Biochemist: The target is a DUF2312 domain-containing protein from Rhodobacterales, possibly one domain of it, and the binder is an antibody Fv, each chain numbered sequentially from its first residue.
Target sequence: MSELSNTQKRELIYVSERIKEIAVEKARLEEIRDTLDAGTKDLTESERRQRIYAVERLRRLDDERVEALALRRSYLDDA
Starting heavy and light chains: VH: QVQLVQSGAEVKKPGASVKLSCKASGYKFKYFYLHWVRQAPGQSLEWLGWINPNSGETQYSQKFQDRVTITRDTSARTSYMELSSLRSGDTAVYFCARGSFFGRPGILDYWGKGTLVTVSS VL: DIQMTQSPDSLAVSLGERATINCKSSQSLLYFASTTNYLAWYQQKPGQPPKVLIYWASKRDSGVPDRFSASGSGTDFTLTISSLQAADVAVYYCHQTYQSPLTFGQGTKVEIK

Modelled complex:
Amino acid sequence: MSELSNTQKRELIYVSERIKEIAVEKARLEEIRDTLDAGTKDLTESERRQRIYAVERLRRLDDERVEALALRRSYLDDA
Amino acid sequence: QVQLVQSGAEVKKPGASVKLSCKASGYKFKYFYLHWVRQAPGQSLEWLGWINPNSGETQYSQKFQDRVTITRDTSARTSYMELSSLRSGDTAVYFCARGSFFGRPGILDYWGKGTLVTVSS
Amino acid sequence: DIQMTQSPDSLAVSLGERATINCKSSQSLLYFASTTNYLAWYQQKPGQPPKVLIYWASKRDSGVPDRFSASGSGTDFTLTISSLQAADVAVYYCHQTYQSPLTFGQGTKVEIK
Repeated sequence: MSELSNTQKRELIYVSERIKEIAVEKARLEEIRDTLDAGTKDLTESERRQRIYAVERLRRLDDERVEALALRRSYLDDA
Repeated sequence: QVQLVQSGAEVKKPGASVKLSCKASGYKFKYFYLHWVRQAPGQSLEWLGWINPNSGETQYSQKFQDRVTITRDTSARTSYMELSSLRSGDTAVYFCARGSFFGRPGILDYWGKGTLVTVSS
Repeated sequence: DIQMTQSPDSLAVSLGERATINCKSSQSLLYFASTTNYLAWYQQKPGQPPKVLIYWASKRDSGVPDRFSASGSGTDFTLTISSLQAADVAVYYCHQTYQSPLTFGQGTKVEIK
């Protein structure tokens, strides 16, 4: 019989919400990247910076998702 | 419950270094960033940097980049902050605090009690 | 660096009355890929570390009384204490986590009038 503390239960909810938020952020950034890639060749300086940011952030989001899933797993293993 | 236990007060002379510790308990240490924040007497809070305890990756405030080093020992669940080339303006209470959002610096939801560092001749 | 400016620097309010604290950032804290503002509010009592009250501009942390509320987006943010109690005497800080360095406002001291 395993028991999570009230703090751990709250943290499990938090990490589960974070995983959902990562999925939303990823979908939004993919949409931005794809829209800018499908447009004209003449990106503004602001749009070029936004595209670069989206590409780099998408890479980091994959790592963050892996780490969030590992954290969630560690709470479930403690249970 | 989450606890961050910090090392005791330090008195240092100008030009010396100080190394402070922050021992964590009650949570999955490697999954939450630790931040270091200081507060000079009567002043606002000043962020020094964070460490990702899983990877050891750090980010420092540019103001302190040449003088601060943040490290961790995951088996001891402890973070360390070393500040070198001390001057009187470094007199402050130094806090460690847990970042609540994994993989992205977030709110500082649990704080240590702070360590007073006094720099005087 | 993102500058965080609070107003007023100090505030005296009668028990049971409303306290309002403003925070302005030098750059938008609204993340374009979501609707999140990376702004938090902290309470600090003498001799204690800060305690988080509000995160993401408007969400109360667990255990924070309902009399604390916050709003704002972009560069202008407000913390409200709807009915001041003696336990609310403290210094309040806004804090941005949008970009490094993670800066704090100068603080607002709240006292009982």
Every structure and every binding outcome we discuss is computed; nothing has been measured.

Biochemist: Round one pairs two heavy-chain mutations, Y27H in CDR-H1 and N54D in CDR-H2. How does the pair fare?

Structural biologist: It is inferior by the score, so the parent sequence is unchanged. In the parent, heavy Y27 only grazes the target's E11 and heavy N54 only grazes the target's E67. After the change, neither H27 nor D54 keeps a lasting contact. Nearby, heavy K28 gains a hydrogen bond to target S74 but gives up its packing against target L71. One plausible factor is D54 bringing a negative charge towards the acidic E67, though the pair cannot say which mutation matters more.

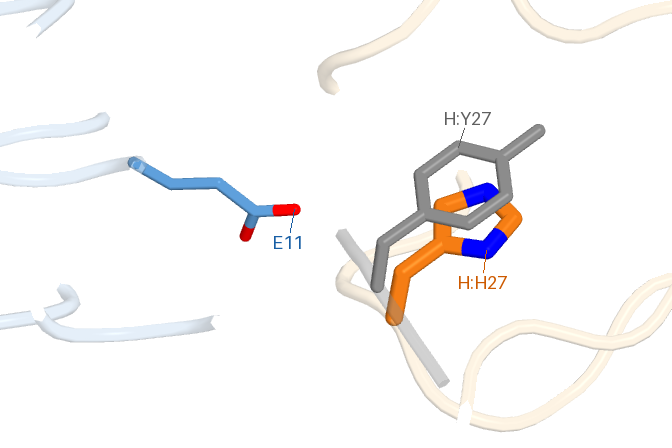
Close-up of heavy Y27H near target E11, with the old side chain in gray, the new one in orange and the target's residues in blue. Each close-up shows one of several predicted models, with close polar atoms joined by dashes; a bond that most other predictions lack is treated as absent in the text.

Biochemist: Next, R104K in CDR-H3 of the heavy chain together with A33L in CDR-L1 of the light chain. One keeps its charge; the other grows a larger hydrophobic side chain.

Structural biologist: Computed binding goes down, and the parent sequence stays. Originally, heavy R104 makes only light contact with target Y53 and R57, while light A33 nestles against target L29. The model cannot place K104 or L33 reliably, so there are no new contacts to interpret. The cause stays open, and so does each mutation's share of it.

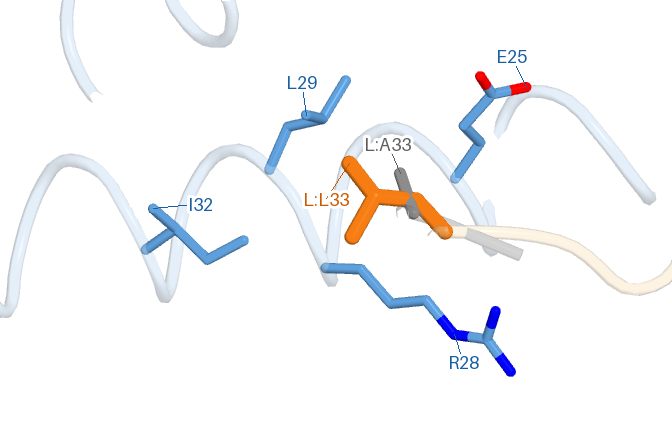
Close-up of light A33L, with target E25, R28, L29 and I32 drawn.

Biochemist: What about heavy R104F alone, swapping a charged side chain for an aromatic one?

Structural biologist: The score hardly moves, and the parent sequence is kept. Where R104 skims target Y53 and R57, F104 skims target R18 and E64 instead. Elsewhere, heavy V2 now rests against target T7, and light Y55 forms a hydrogen bond to target E17. Perhaps the arginine has little to lose here, since its own contacts are so slight.

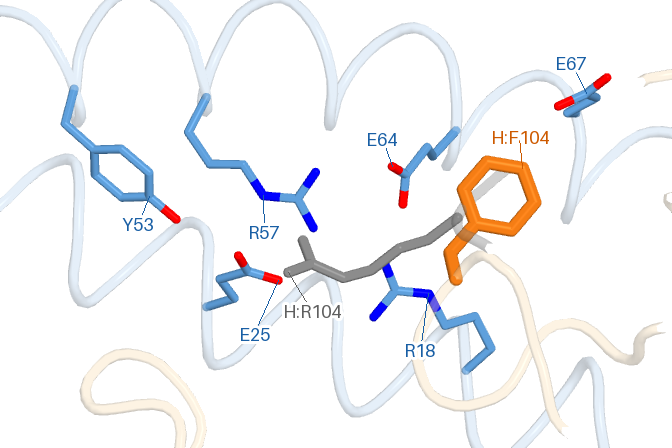
Close-up of heavy R104F, with target R18, E25, Y53, R57, E64 and E67 drawn.

Biochemist: Now light F32V, a single mutation in CDR-L1 from a large aromatic to a small aliphatic side chain.

Structural biologist: The modelled interface deteriorates, so F32 remains in the parent sequence. That phenylalanine sits against target L29, I32 and Y53, a largely hydrophobic patch. V32 has no dependable predicted position there. Valine is smaller and lacks the aromatic ring, so it probably covers less of the patch. Because this mutation is alone, the loss belongs to it.

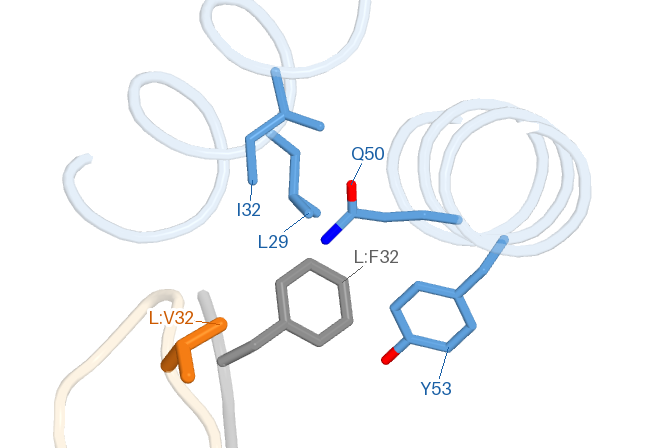
Close-up of light F32V laid onto the earlier design's pose, with target L29, I32, Q50 and Y53 drawn.

Biochemist: Back to CDR-H3, with heavy G103E plus R104Y. The first adds a negative charge and the second removes a positive one.

Structural biologist: By the score, this pair is inferior, and the parent sequence carries on. Heavy G103 had just touched target E64; E103 instead forms a salt bridge, a pairing of opposite charges, with target R60. Y104 merely brushes target R18, and heavy F102 loses its packing against target E67. The new salt bridge evidently doesn't pay for the whole change, but the contacts don't show why.

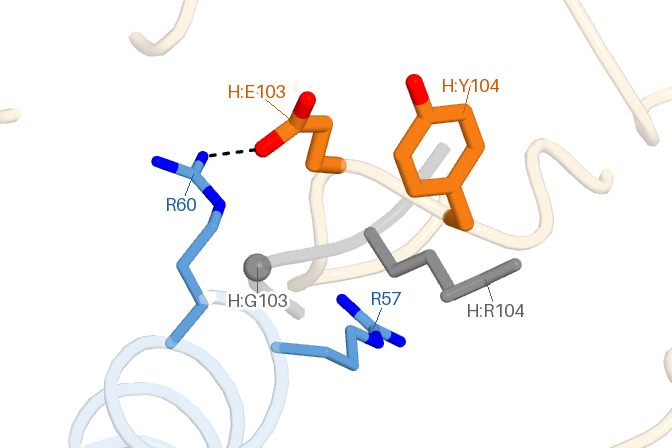
Close-up of heavy G103E plus R104Y, the old binder laid onto the new pose, with target R57 and R60 drawn.

Biochemist: Heavy position 104 again, this time R104H on its own. Does histidine behave differently?

Structural biologist: Computed binding is essentially level with the parent sequence, which is retained. H104 has no lasting contact with the target, in place of arginine's faint touches on Y53 and R57. Around it, heavy F102 gains packing against target R18 while heavy F32 loses its packing against target L71. Those shifts may roughly offset each other.

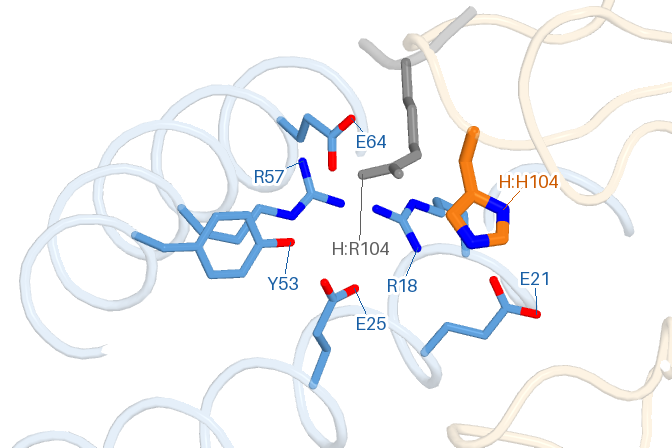
Close-up of heavy R104H, with target R18, E21, E25, Y53, R57, E64 and E67 omitted.

Biochemist: Then heavy G103Y, which puts a large aromatic side chain where there was none.

Structural biologist: No real change by the score, so G103 stays in the parent sequence. The tyrosine does turn a passing touch on target E64 into proper packing. Meanwhile heavy K28, over in CDR-H1, loses its packing against target L71. A polar, charged neighbour such as E64 may offer an aromatic ring only modest reward.

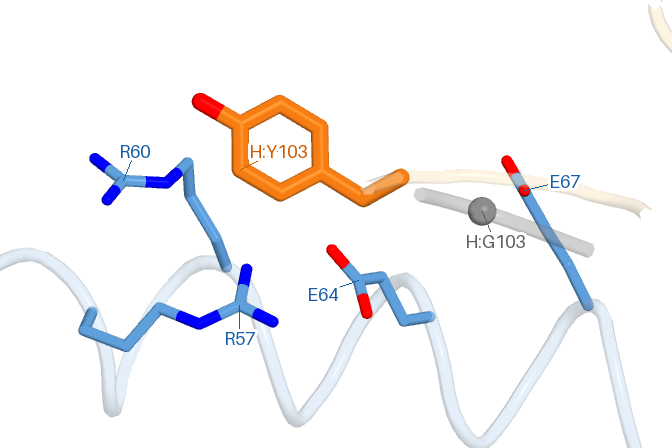
Close-up of heavy G103Y, with target R57, R60, E64 and E67 drawn.

Biochemist: The next round joins heavy K28F in CDR-H1 with heavy Y110K in CDR-H3.

Structural biologist: The modelled interface deteriorates, and neither mutation is adopted. In the parent sequence, K28 lies against target L71, S74 and Y75 and forms a salt bridge with target D78, while Y110 hydrogen-bonds to target R10. Neither replacement gets a trustworthy placement. Phenylalanine has no charge to pair with D78, which may be part of the loss, but the two mutations were not separated.

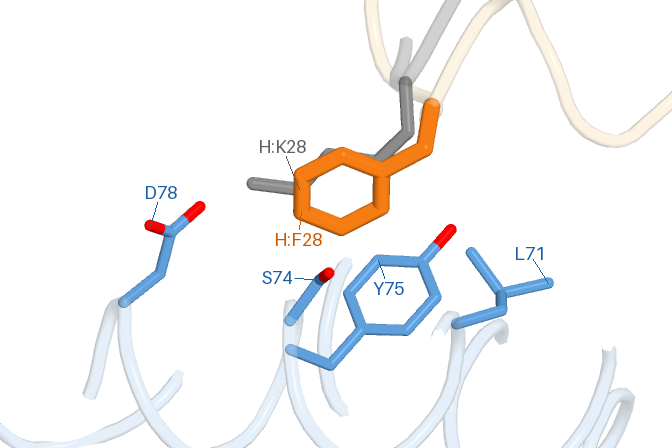
Close-up of heavy K28F, with target L71, S74, Y75 and D78 drawn.

Biochemist: Heavy N54D returns, now with light A33G, which strips position 33 of its side chain.

Structural biologist: This pair, too, is inferior by the score; the parent sequence holds. N54 had only its slight touch on target E67, and A33 its packing against target L29. Neither D54 nor G33 is placed with confidence. Glycine has no side chain to offer L29, a likely contributor, yet N54D has now appeared in two weaker pairs and could be contributing as well.

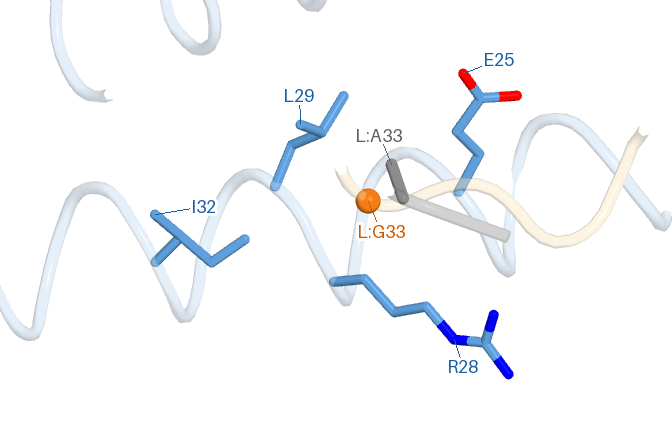
Close-up of light A33G, with target E25, R28, L29 and I32 drawn.

Biochemist: Two CDR-L1 mutations together: light Y31D, aromatic to acidic, and light A33I, small to larger hydrophobic.

Structural biologist: Computed binding goes up by a large margin, and both mutations enter the parent sequence. Y31 had packed against target E25 and Y53 and hydrogen-bonded to both; D31 gives that up for a salt bridge with target R57. I33 reaches target E25, L29 and R57, and its backbone hydrogen-bonds to target R28. The neighbouring F32 loses its packing against L29, I32 and Y53, so the gain comes despite a cost. Opposite charges meeting at R57 probably help, but the credit is shared.

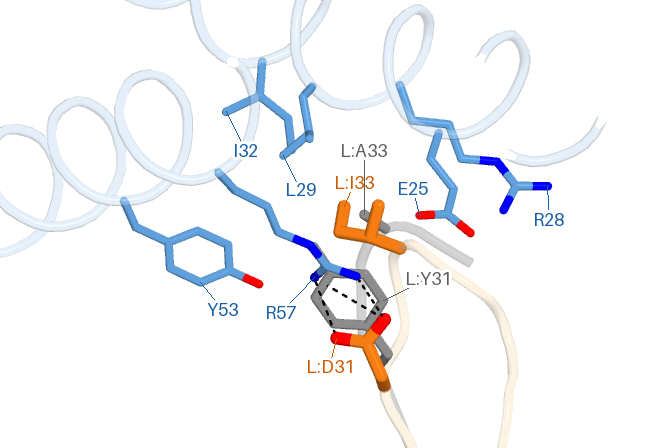
Close-up of light Y31D plus A33I, with target E25, R28, L29, I32, Y53 and R57 drawn.

Biochemist: From that new parent sequence, heavy G103Y is tried again, alongside light I33D.

Structural biologist: The modelled interface deteriorates sharply, so I33 and G103 both stay. Before the change, I33 has its contacts with E25, L29, R57 and R28 of the target, and G103 just touches target E64. Neither new side chain is placed reliably. An acidic residue next to L29 and E25 is a poor match for what isoleucine was doing. G103Y alone was neutral in the earlier parent, which points towards I33D without proving it.

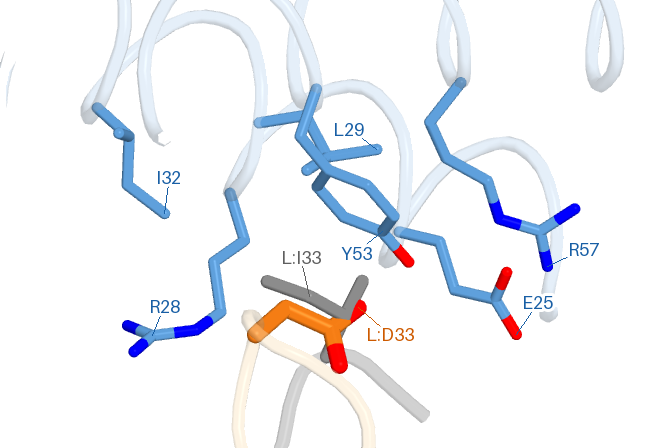
Close-up of light I33D, with target E25, R28, L29, I32, Y53 and R57 drawn.

Biochemist: Further along CDR-L1, light S34Y plus T35P. What do they do?

Structural biologist: They are far inferior by the score, and the parent sequence is untouched. S34 had brushed target E25, R28 and R57, and T35 had brushed R28. Y34 now packs against target V24 and E25, and I33 adds packing against R28, while P35 finds no lasting contact. On contacts alone this looks like a gain, so they do not explain the drop.

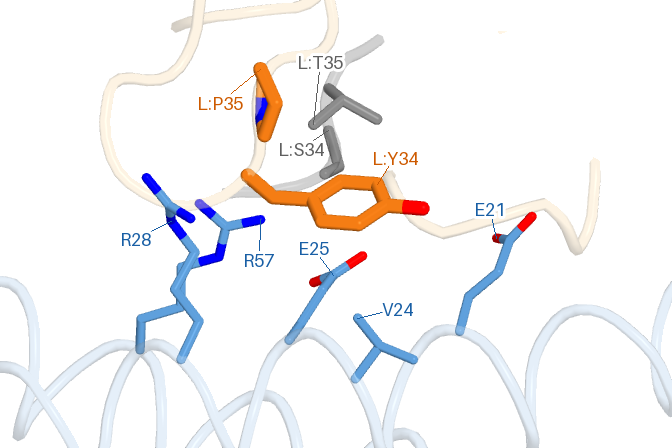
Close-up of light S34Y plus T35P, with target E21, V24, E25, R28 and R57 drawn.

Biochemist: Now an acid on each chain: heavy R104D and light S34D.

Structural biologist: Computed binding goes down steeply, and the parent sequence is retained. In this parent, R104 grazes target Y14, and S34 sits lightly by E25, R28 and R57. Neither aspartate has a dependable position. D34 would have target arginines nearby but also the acidic E25, so charge gives no clear explanation, and the two mutations remain entangled.

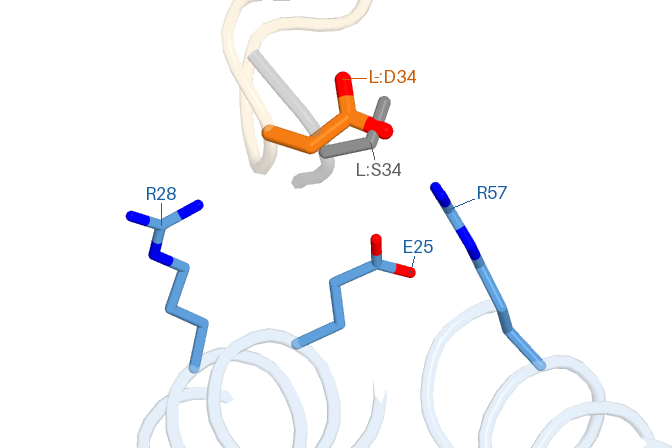
Close-up of light S34D laid onto the earlier design's pose, with target E25, R28 and R57 drawn.

Biochemist: Two heavy-chain mutations next: Y31F in CDR-H1, which removes a hydroxyl, and R98Q in CDR-H3, which removes a charge.

Structural biologist: The result is much inferior by the score, so neither is kept. F31 holds the same packing against target A70 and L71 that Y31 had. R98, however, had a salt bridge with target E11, and Q98 makes no lasting contact. Losing that charge pairing is the likelier cause, though this round alone cannot settle it.

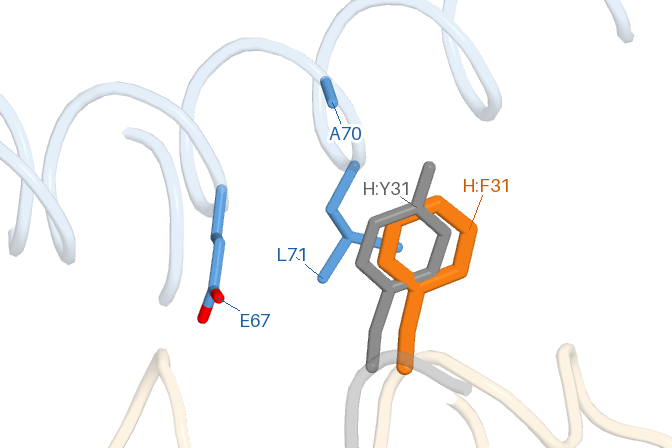
Close-up of heavy Y31F, with target E67, A70 and L71 drawn.

Biochemist: Heavy position 103 once more, with G103V by itself.

Structural biologist: The modelled interface improves, and V103 joins the parent sequence. Instead of glycine's touch on E64, valine packs against target Y14 and V15. Heavy P105 gains packing against target R18; heavy F102 picks up E64 but leaves A68 and L71. A compact hydrophobic side chain probably suits Y14 and V15, whereas the earlier tyrosine had met the charged E64.

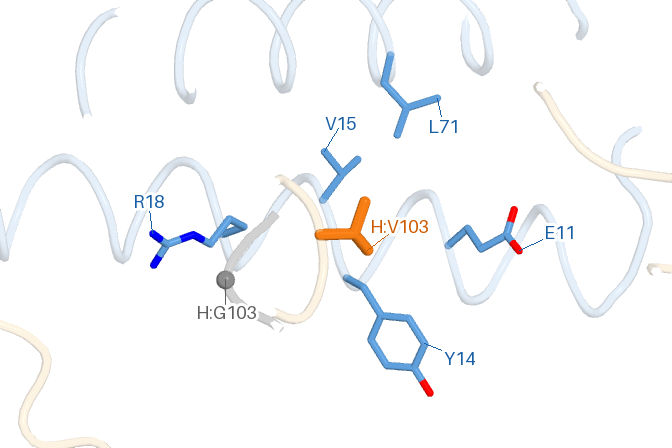
Close-up of heavy G103V, the old binder laid onto the new pose, with target E11, Y14, V15, R18 and L71 drawn.

Biochemist: Heavy F102V, beside that valine, is combined with light I33P.

Structural biologist: Superior by the score, so both are carried forward. F102 had packed against target E64 and E67; V102 packs against E64 and A68. P33 keeps isoleucine's contacts with E25, L29 and R57, adds packing against R28 and retains the backbone hydrogen bond to R28. Light F32 also regains L29, while heavy K28 loses L71. Proline seems hydrophobic enough to fill isoleucine's role, but the gain cannot be divided between the two.

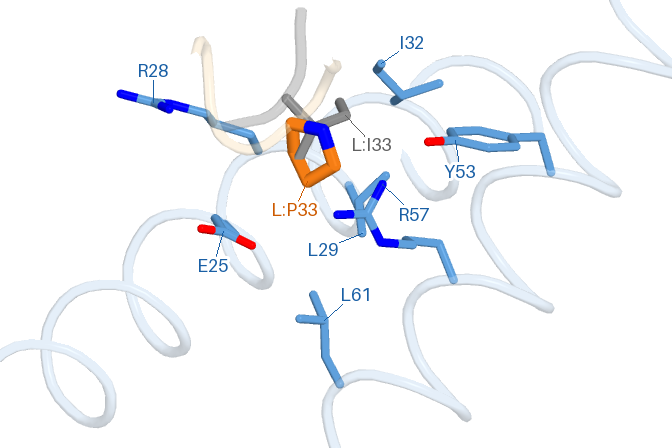
Close-up of light I33P, with target E25, R28, L29, I32, Y53, R57 and L61 drawn.

Biochemist: And heavy R98S, alone in CDR-H3?

Structural biologist: Computed binding falls heavily, and R98 stays. Its salt bridge with target E11 disappears, and S98 makes no lasting contact. Heavy Y31, F32 and V102 also lose packing against S74, L71 and E64 respectively, despite a few gains elsewhere. Serine carries no charge to answer E11, the probable reason. As a single mutation, it also strengthens the suspicion about R98Q.

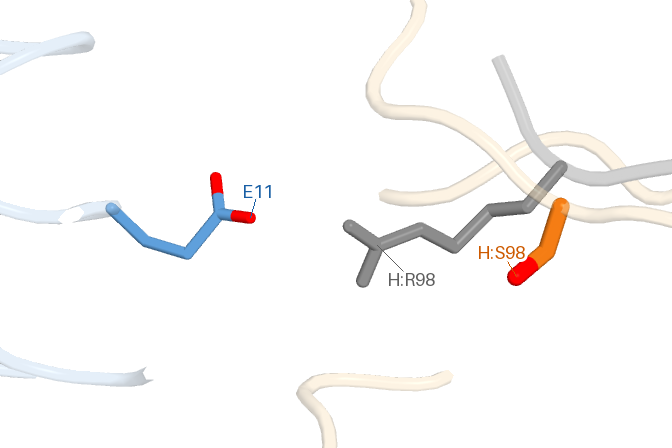
Close-up of heavy R98S, with target E11 drawn.

Biochemist: Which design stands as the overall best?

Structural biologist: The parent sequence from the F102V plus I33P round, predicted to be far better than the start. It carries heavy F102V and G103V, and light Y31D and A33P.
Final heavy and light chains: VH: QVQLVQSGAEVKKPGASVKLSCKASGYKFKYFYLHWVRQAPGQSLEWLGWINPNSGETQYSQKFQDRVTITRDTSARTSYMELSSLRSGDTAVYFCARGSFVVRPGILDYWGKGTLVTVSS VL: DIQMTQSPDSLAVSLGERATINCKSSQSLLDFPSTTNYLAWYQQKPGQPPKVLIYWASKRDSGVPDRFSASGSGTDFTLTISSLQAADVAVYYCHQTYQSPLTFGQGTKVEIK

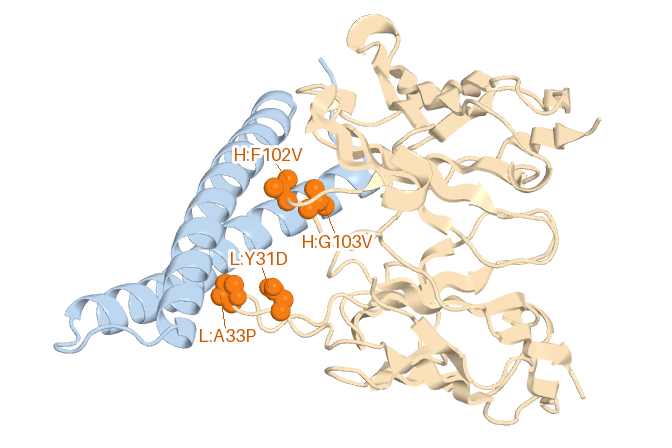
The whole final complex, with the target in pale blue, the binder in pale orange and the side chains that differ from the start as orange spheres.

Biochemist: So what does this target want from a binder?

Structural biologist: The predictions favor matching charges around hydrophobic contacts on its helices. Heavy R98 should stay arginine to face E11: serine alone costs a great deal. Heavy K28 pairs with D78 and is worth keeping, though its only replacement came with Y110K. Light D31 answers R57, but its gain arrived jointly with I33.

For packing, light F32 should stay aromatic over L29 and I32. Heavy 103 favors compact, hydrophobic valine near Y14 and E11; tyrosine was neutral, and glutamate appeared only in a weaker pair. Valine at heavy 102 is supported only as part of a pair. At light 33, isoleucine and then proline came with gains, while glycine, aspartate and even leucine came with losses, so hydrophobicity alone is no guarantee.

Avoid, tentatively, aspartate at heavy 54 near E67 and changes at light 34 and 35; all were tested only in pairs. Heavy 104 tolerates phenylalanine or histidine, at least in the starting design, so it offers little leverage.